# Side-chain replacements in a minibinder against a YqaJ recombinase domain

A tyrosine on a helix crowded with other tyrosines is the most distinctive residue of this site, and four side chains of the starting binder lay against it. The target was a YqaJ viral recombinase domain-containing protein from Euteleosteomorpha, and the binder was a helical minibinder of 81 residues.

Target sequence: MKNVNYSRCGLVIHPDVPWLGASPDGLIYDPMECPPFGLVEIKCPNVKNDVDCKYLQMQHGTATLQRRHAYYWQVQGQLLITGLQWCDFVVCAQEDVLVQRLHLDPEVTGVIREKADYYYYYVNIYMQNYLSLKPQH

Starting binder: PPPPPLSEEVREEILEELVEAFREVEEEEGIPLNPDDPVLSSESRMAILAVVLMVEEEYKDSGVSPEDMMELMFEALEEIQ

Predicted structure:
């Protein structure tokens, strides 16, 4: 068989593999930004309106992604790994859509840069052990 | 002498925050961190990592150690099963 089927480059445990799994919509272009390419992340919660979404908070009549939410940290991680500087975070509720442009947050990305390798190692250990210890019916 | 353990009150606060955040991710992503369909995915691992880093940053002044956070992460993941 051809070696192309075994090119495993998507299986490398470096940043591109995890983040590609979390951001299938990819890139967006805005010539007013520097750099002009940014990420897009789309969430489709099962709620009527964006204001009903638990990870958004109202600010000046507009719902915004809370910094105390895992999605904010995921976006910052993707920006750090890709080297890009902004991401359009899109929330598609049943009746409305929010688009919030998030920019790289040096405080959050500083924490990720310092600590991510330690915890990522133990997350991998947990997942391996969890599958081996999973209860039987 | 070694420093005292994390207080039980703070420990419970961190655990509750982790459990709540993990359950929210499962609901929003539709990716069970519990085993009926346990595909180990990079998405699940990264979601767990993001929660742990977010919560640790909130409690950075509490005296919580990386070892404490690791233990609480495991306990929280078992609780959401």
């Amino acid at each position: 068989m051809k070696n192309v089927n075994y090119s495993r480059c998507g299986l490398v445990i470096h940043p591109d593999v995890p983040w590609l799994g979390a951001s299938p919509d990819g890139l967006i272009y805005d010539p007013m930004e520097c750099p002009p390419f940014g990420l897009v992340e789309i969430k489709c919660p099962n709620v009527k309106n964006d204001v009903d979404c638990k990870y958004l908070q109202m600010q000046h009549g507009t719902a915004t992604l809370q910094r105390r939410h895992a999605y904010y940290w995921q976006v910052q991680g993707q920006l750090l790994i890709t080297g890009l500087q902004w991401c359009d975070f899109v929330v598609c509720a049943q009746e409305d859509v929010l688009v919030q442009r998030l920019h790289l947050d040096p405080e959050v990305t500083g924490v990720i840069r310092e600590k991510a390798d330690y915890y990522y190692y133990y997350v991998n250990i947990y997942m391996q052990n969890y599958l081996s210890l999973k209860p039987q019916h | 002498p070694p420093p005292p353990p994390l207080s039980e009150e703070v420990r419970e606060e961190i655990l509750e925050e982790l459990v709540e955040a993990f359950r929210e991710v499962e609901e929003e992503e539709g990716i069970p961190l519990n085993p009926d369909d346990p595909v180990l995915s990079s998405e699940s691992r990264m979601a767990i990592l993001a929660v742990v880093l977010m919560v640790e940053e909130e409690y950075k002044d509490s005296g919580v150690s990386p070892e404490d956070m690791m233990e609480l992460m495991f306990e929280a993941l078992e609780e959401i099963q």

The binder's second and third helices met that tyrosine, the target's Tyr119, and its neighbours, while the first helix faced the target around Arg68, His69 and Tyr71. Each trial made one replacement in the baseline, the best design up to that point. All structures and effects on binding were computed predictions, plausible perhaps, but never measured.

## E17K

The first replacement, E17K, was predicted to be neutral. Glu17, in the binder's first helix, had formed a salt bridge with the target's Arg68, whereas lysine found no steady partner. Since even reversing the charge was tolerated, the bridge probably contributed little.

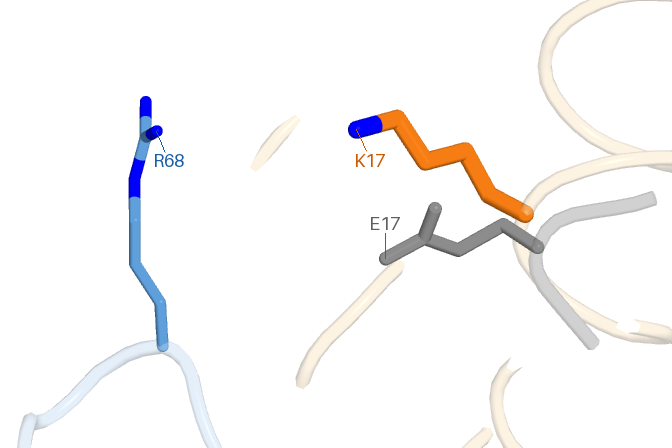
E17K beside the target's Arg68, with the old side chain in gray, the new one in orange and target residues in blue. The close-ups each come from a single predicted structure, whose polar contacts are dashed; only those that persist from model to model count as bonds in the text.

## P35R

P35R was expected to make little difference. The binder's loop proline had only grazed the target's Tyr130, and arginine made no lasting contact. Elsewhere, binder Glu58 lost its salt bridge to Arg68 at no evident cost.

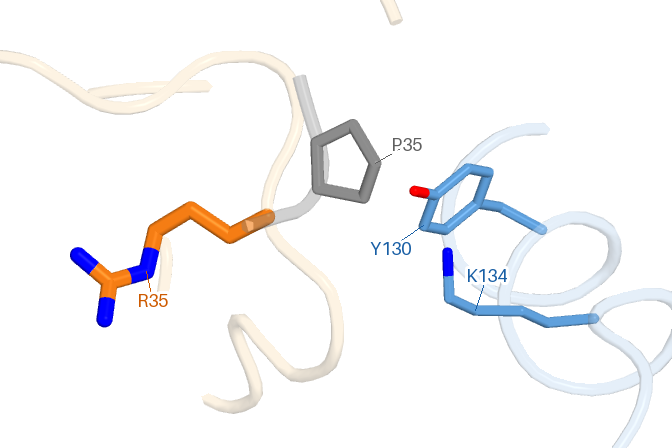
P35R with the target's Tyr130 and Lys134.

## R45P

R45P was also predicted to be neutral. In the binder's second helix, Arg45 had rested on the target's Val123 and Met127 and hydrogen-bonded to Asn124, while proline lay against Tyr120 instead. New contacts between the binder's loop and the target's Tyr126 may have offset the losses.

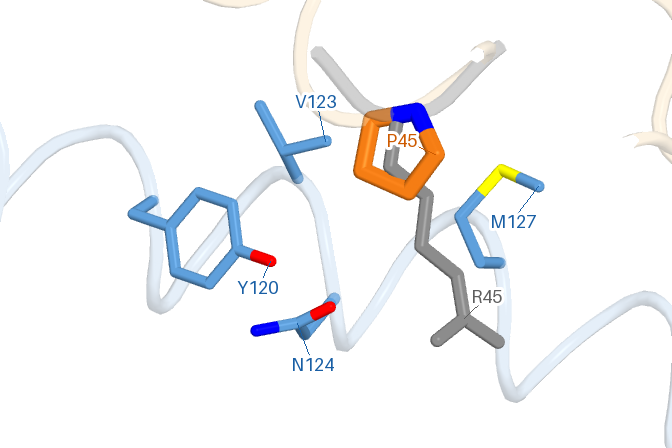
R45P with the target's Tyr120, Val123, Asn124 and Met127.

## V51K

V51K was expected to hurt binding. Val51, in the second helix, had scarcely reached the target's Ala70. Lysine pressed against it, the binder shifted, and binder Leu53 left the target's Ile112. A long, charged side chain was probably hard to accommodate there.

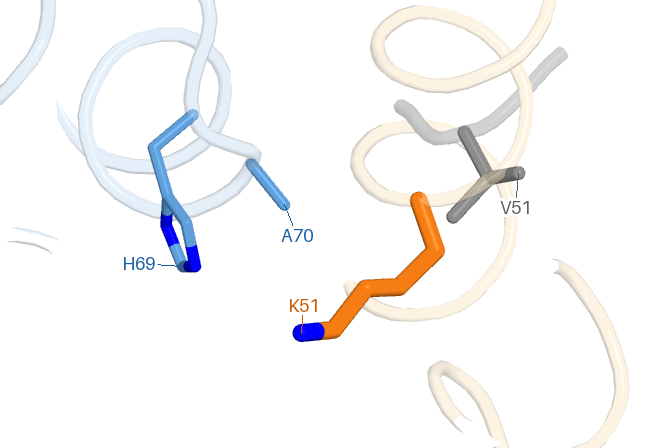
V51K with the target's His69 and Ala70.

## R45W

The prediction for R45W was neutral. Tryptophan kept arginine's contact with the target's Val123 but not those with Met127 and Asn124. Together with the proline result, this suggested that the arginine's hydrogen bond was dispensable.

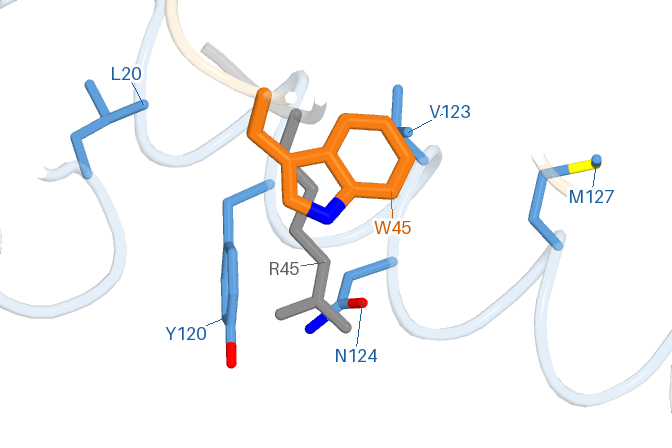
R45W with the target's Leu20, Tyr120, Val123, Asn124 and Met127.

## V25I

V25I was predicted to be beneficial and entered the baseline. In the first helix, valine and isoleucine alike only brushed the target's Ala70, and the one new feature was an approach of like charges, binder Glu57 to target Glu107. These contacts did not explain the gain.

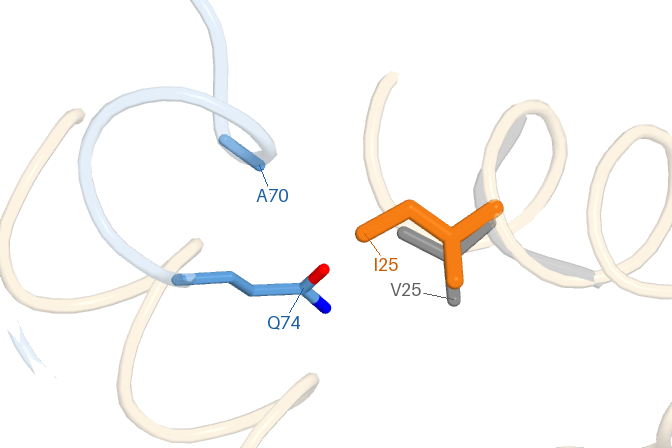
V25I with the target's Ala70 and Gln74.

## D36E

D36E was expected neither to help nor to hurt. The loop aspartate had paired with the target's Lys134, whereas the longer glutamate lay against His137. The salt bridge appeared to be replaceable.

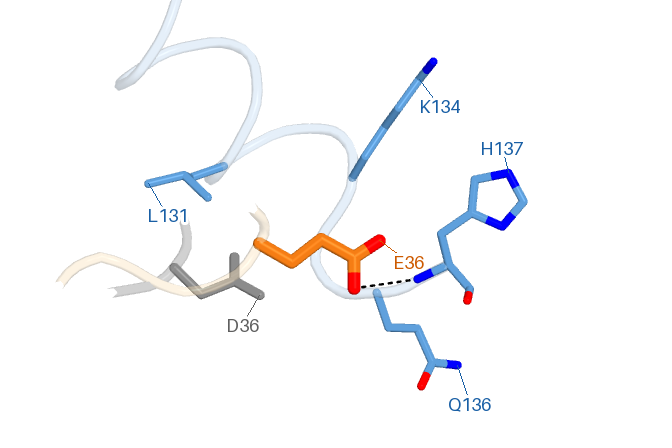
D36E with the target's Leu131, Lys134, Gln136 and His137.

## I48L

With I48L, predicted binding stayed about the same. Ile48, in the second helix, had packed against the target's Val123, which leucine hardly reached. Nearby binder residues gained contacts with the target's Trp19, Leu20 and Gly21, perhaps in compensation.

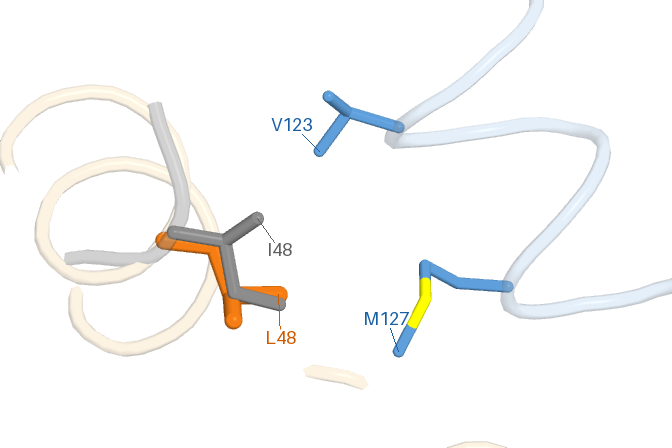
I48L with the target's Val123 and Met127.

## E43I

E43I was predicted to be neutral. Neither side chain at this second-helix position engaged the target steadily, so exchanging a charge for a hydrophobic group presumably had little to act on.

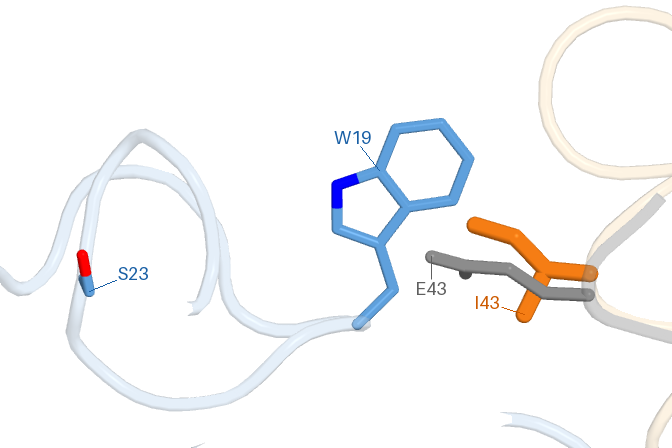
E43I with the target's Trp19 and Ser23.

## L49R

L49R was predicted to be strongly deleterious. Leu49, in the second helix, had sat against the target's Ala116 and Tyr119. Arginine touched Tyr119 and Tyr120 but lost Ala116, probably because its length and charge were ill suited to this compact nonpolar patch.

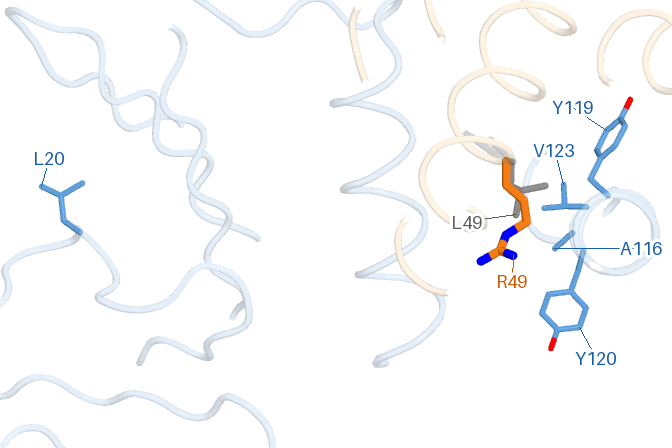
L49R with the target's Leu20, Ala116, Tyr119, Tyr120 and Val123.

## E24Y

E24Y was expected to hurt. Glu24, in the first helix, had hydrogen-bonded to the target's His69. Tyrosine spread across the target's Tyr55, His69 and Tyr71, but the hydrogen bond disappeared and binder Glu28 parted from Tyr55. The broader packing apparently did not repay those losses.

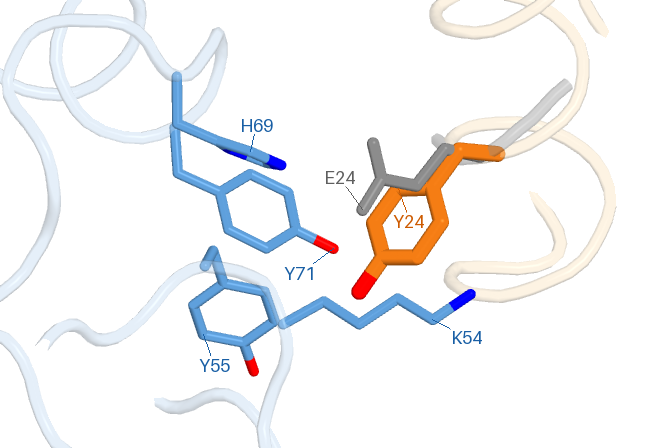
E24Y with the target's Lys54, Tyr55, His69 and Tyr71.

## E58Q

No appreciable change was predicted for E58Q. In this baseline, Glu58 of the second helix had no stable partner, and glutamine only skimmed the target's Arg68. Charge pairing with that arginine again seemed unimportant.

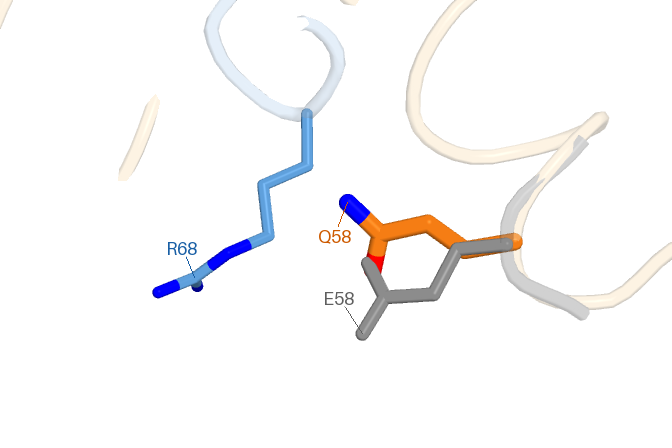
E58Q with the target's Arg68.

## M70V

M70V was expected to help, and it was carried forward alongside V25I. Met70, in the third helix, had contacted only the target's Tyr122, whereas valine met Tyr118, Tyr119 and Tyr122. The shorter, branched side chain may have let the helix settle closer to the rings. The like-charge approach to the target's Glu107 also vanished, though it had done so in neutral trials too.

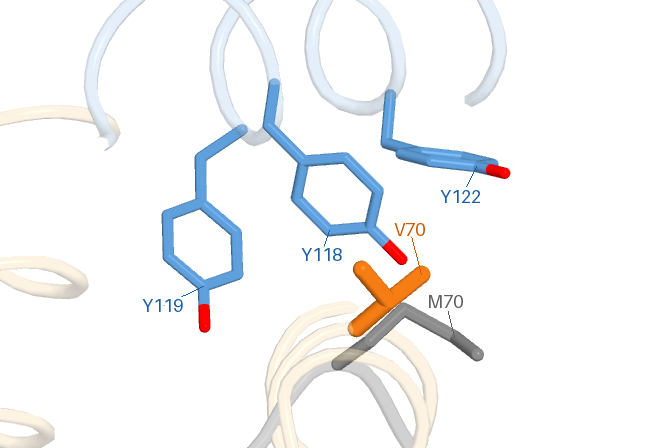
M70V with the target's Tyr118, Tyr119 and Tyr122.

## L49F

L49F was expected to hurt binding severely. In this baseline, leucine contacted the target's Trp19, Ala116, Tyr119 and Tyr120. Phenylalanine met only Leu20 and Tyr119, and binder Arg45 and Ile48 also lost contacts. Both larger replacements at position 49 had thus abandoned Ala116, suggesting that shape mattered as well as hydrophobicity.

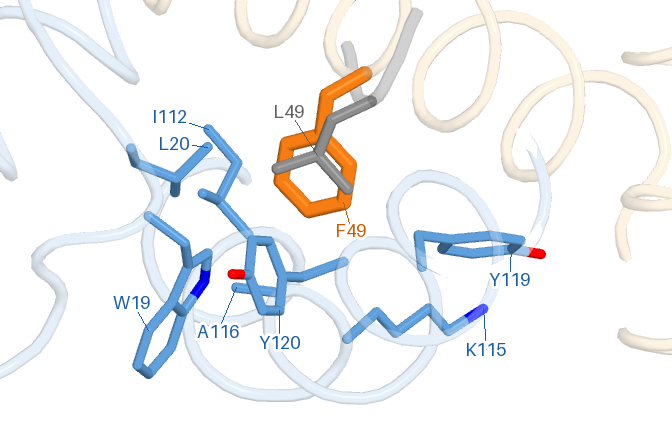
L49F with target residues including Trp19, Leu20, Ala116, Tyr119 and Tyr120.

## E56W

E56W was predicted to be deleterious. Glu56, in the second helix, had lain against the target's Lys115 and Tyr119, forming a salt bridge with the first and a hydrogen bond with the second. Tryptophan retained only the packing against Lys115, and the binder moved. The lost polar bonds, the added bulk or both could have been responsible.

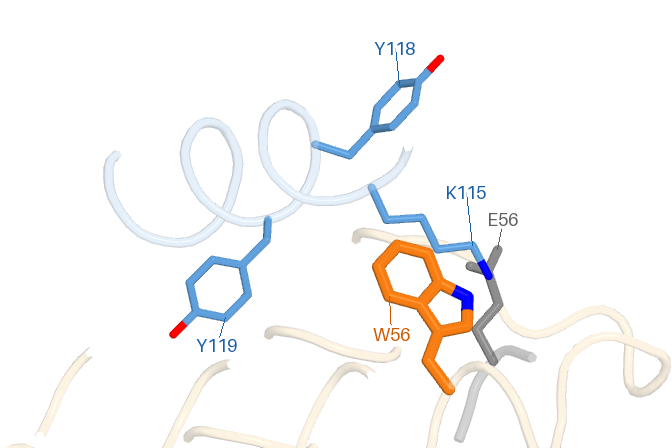
E56W with the target's Lys115, Tyr118 and Tyr119.

## P66D

A strongly deleterious effect was predicted for P66D. Pro66, in the third helix, had rested on the target's Tyr118, while aspartate made no steady contact. The binder changed position, and its first helix lost contacts with the target's Tyr55, His69 and Ala70 and gained others with Tyr122. Proline's rigid, nonpolar ring may have helped to fix the original orientation.

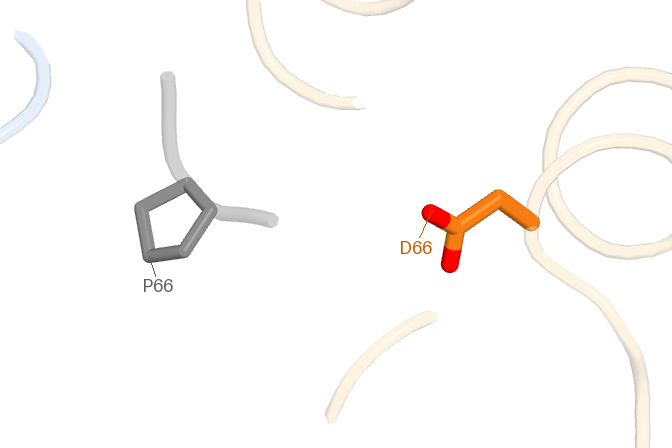
P66D, with the old binder laid onto the new pose and no target residue near enough to be drawn.

## E28L

E28L was predicted to be beneficial and joined the baseline. Glu28, in the first helix, had touched the target's Tyr55, and leucine reached both Tyr55 and Tyr71. A nonpolar side chain probably suited these aromatic rings better than a carboxylate, which is costly to shield from water.

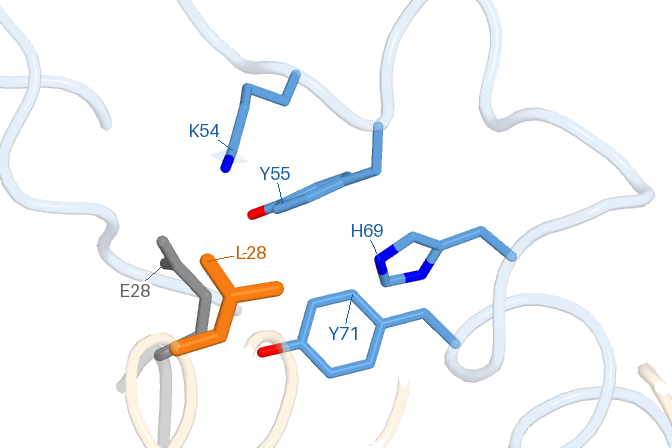
E28L with the target's Lys54, Tyr55, His69 and Tyr71.

## L77I

L77I was expected to hurt and was not kept. Both isomers, in the third helix, packed against the target's Tyr126. With isoleucine, however, the binder's loop lost contacts from Asn34 to Tyr126, Pro35 to Met127 and Asp36 to Lys134. Branching closer to the backbone may have unsettled that loop indirectly.

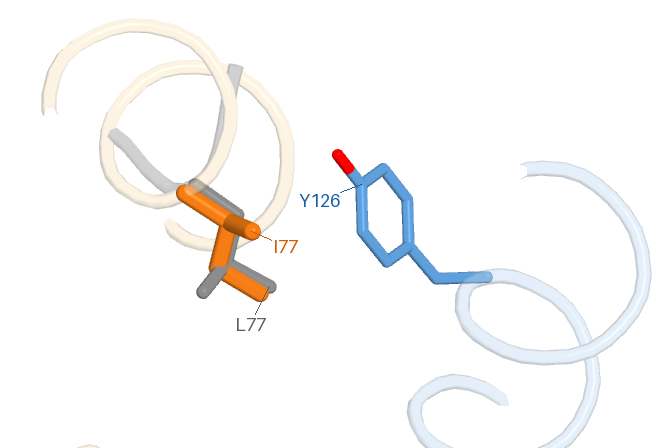
L77I with the target's Tyr126.

## The V25I/E28L/M70V design

The best design overall carried V25I/E28L/M70V. It was predicted to bind far better than the starting binder, and its interface was modelled with confidence.

Final binder: PPPPPLSEEVREEILEELVEAFREIEELEGIPLNPDDPVLSSESRMAILAVVLMVEEEYKDSGVSPEDMVELMFEALEEIQ

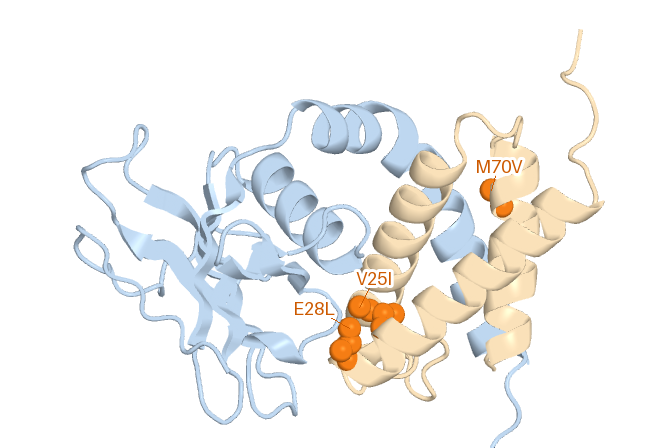
The final complex, with the target in pale blue, the binder in pale orange and the side chains that differ from the start as orange spheres.

The predictions favored compact nonpolar side chains along the target's tyrosine-rich helix. On the binder, these were leucine at 49 against Ala116, Tyr119 and Tyr120, proline at 66 against Tyr118, valine at 70 among Tyr118, Tyr119 and Tyr122, and leucine at 77 against Tyr126. Binder Leu53, Met54 and Met73 also packed extensively, but were never varied.

At the target's Tyr55 and Tyr71, the predictions favored leucine at binder position 28 and isoleucine at 25, which touched Tyr71 in the final model. They also favored keeping two binder glutamates, Glu24 for its hydrogen bond to His69 and Glu56 for its salt bridge to Lys115. Binder positions 17, 35, 36, 43, 45, 48 and 58 tolerated the replacements tried.

The changes to avoid, according to the predictions, were above all a larger residue at binder position 49 or aspartate at 66, followed by lysine at 51, aromatic rings in place of Glu24 or Glu56, and isoleucine at 77.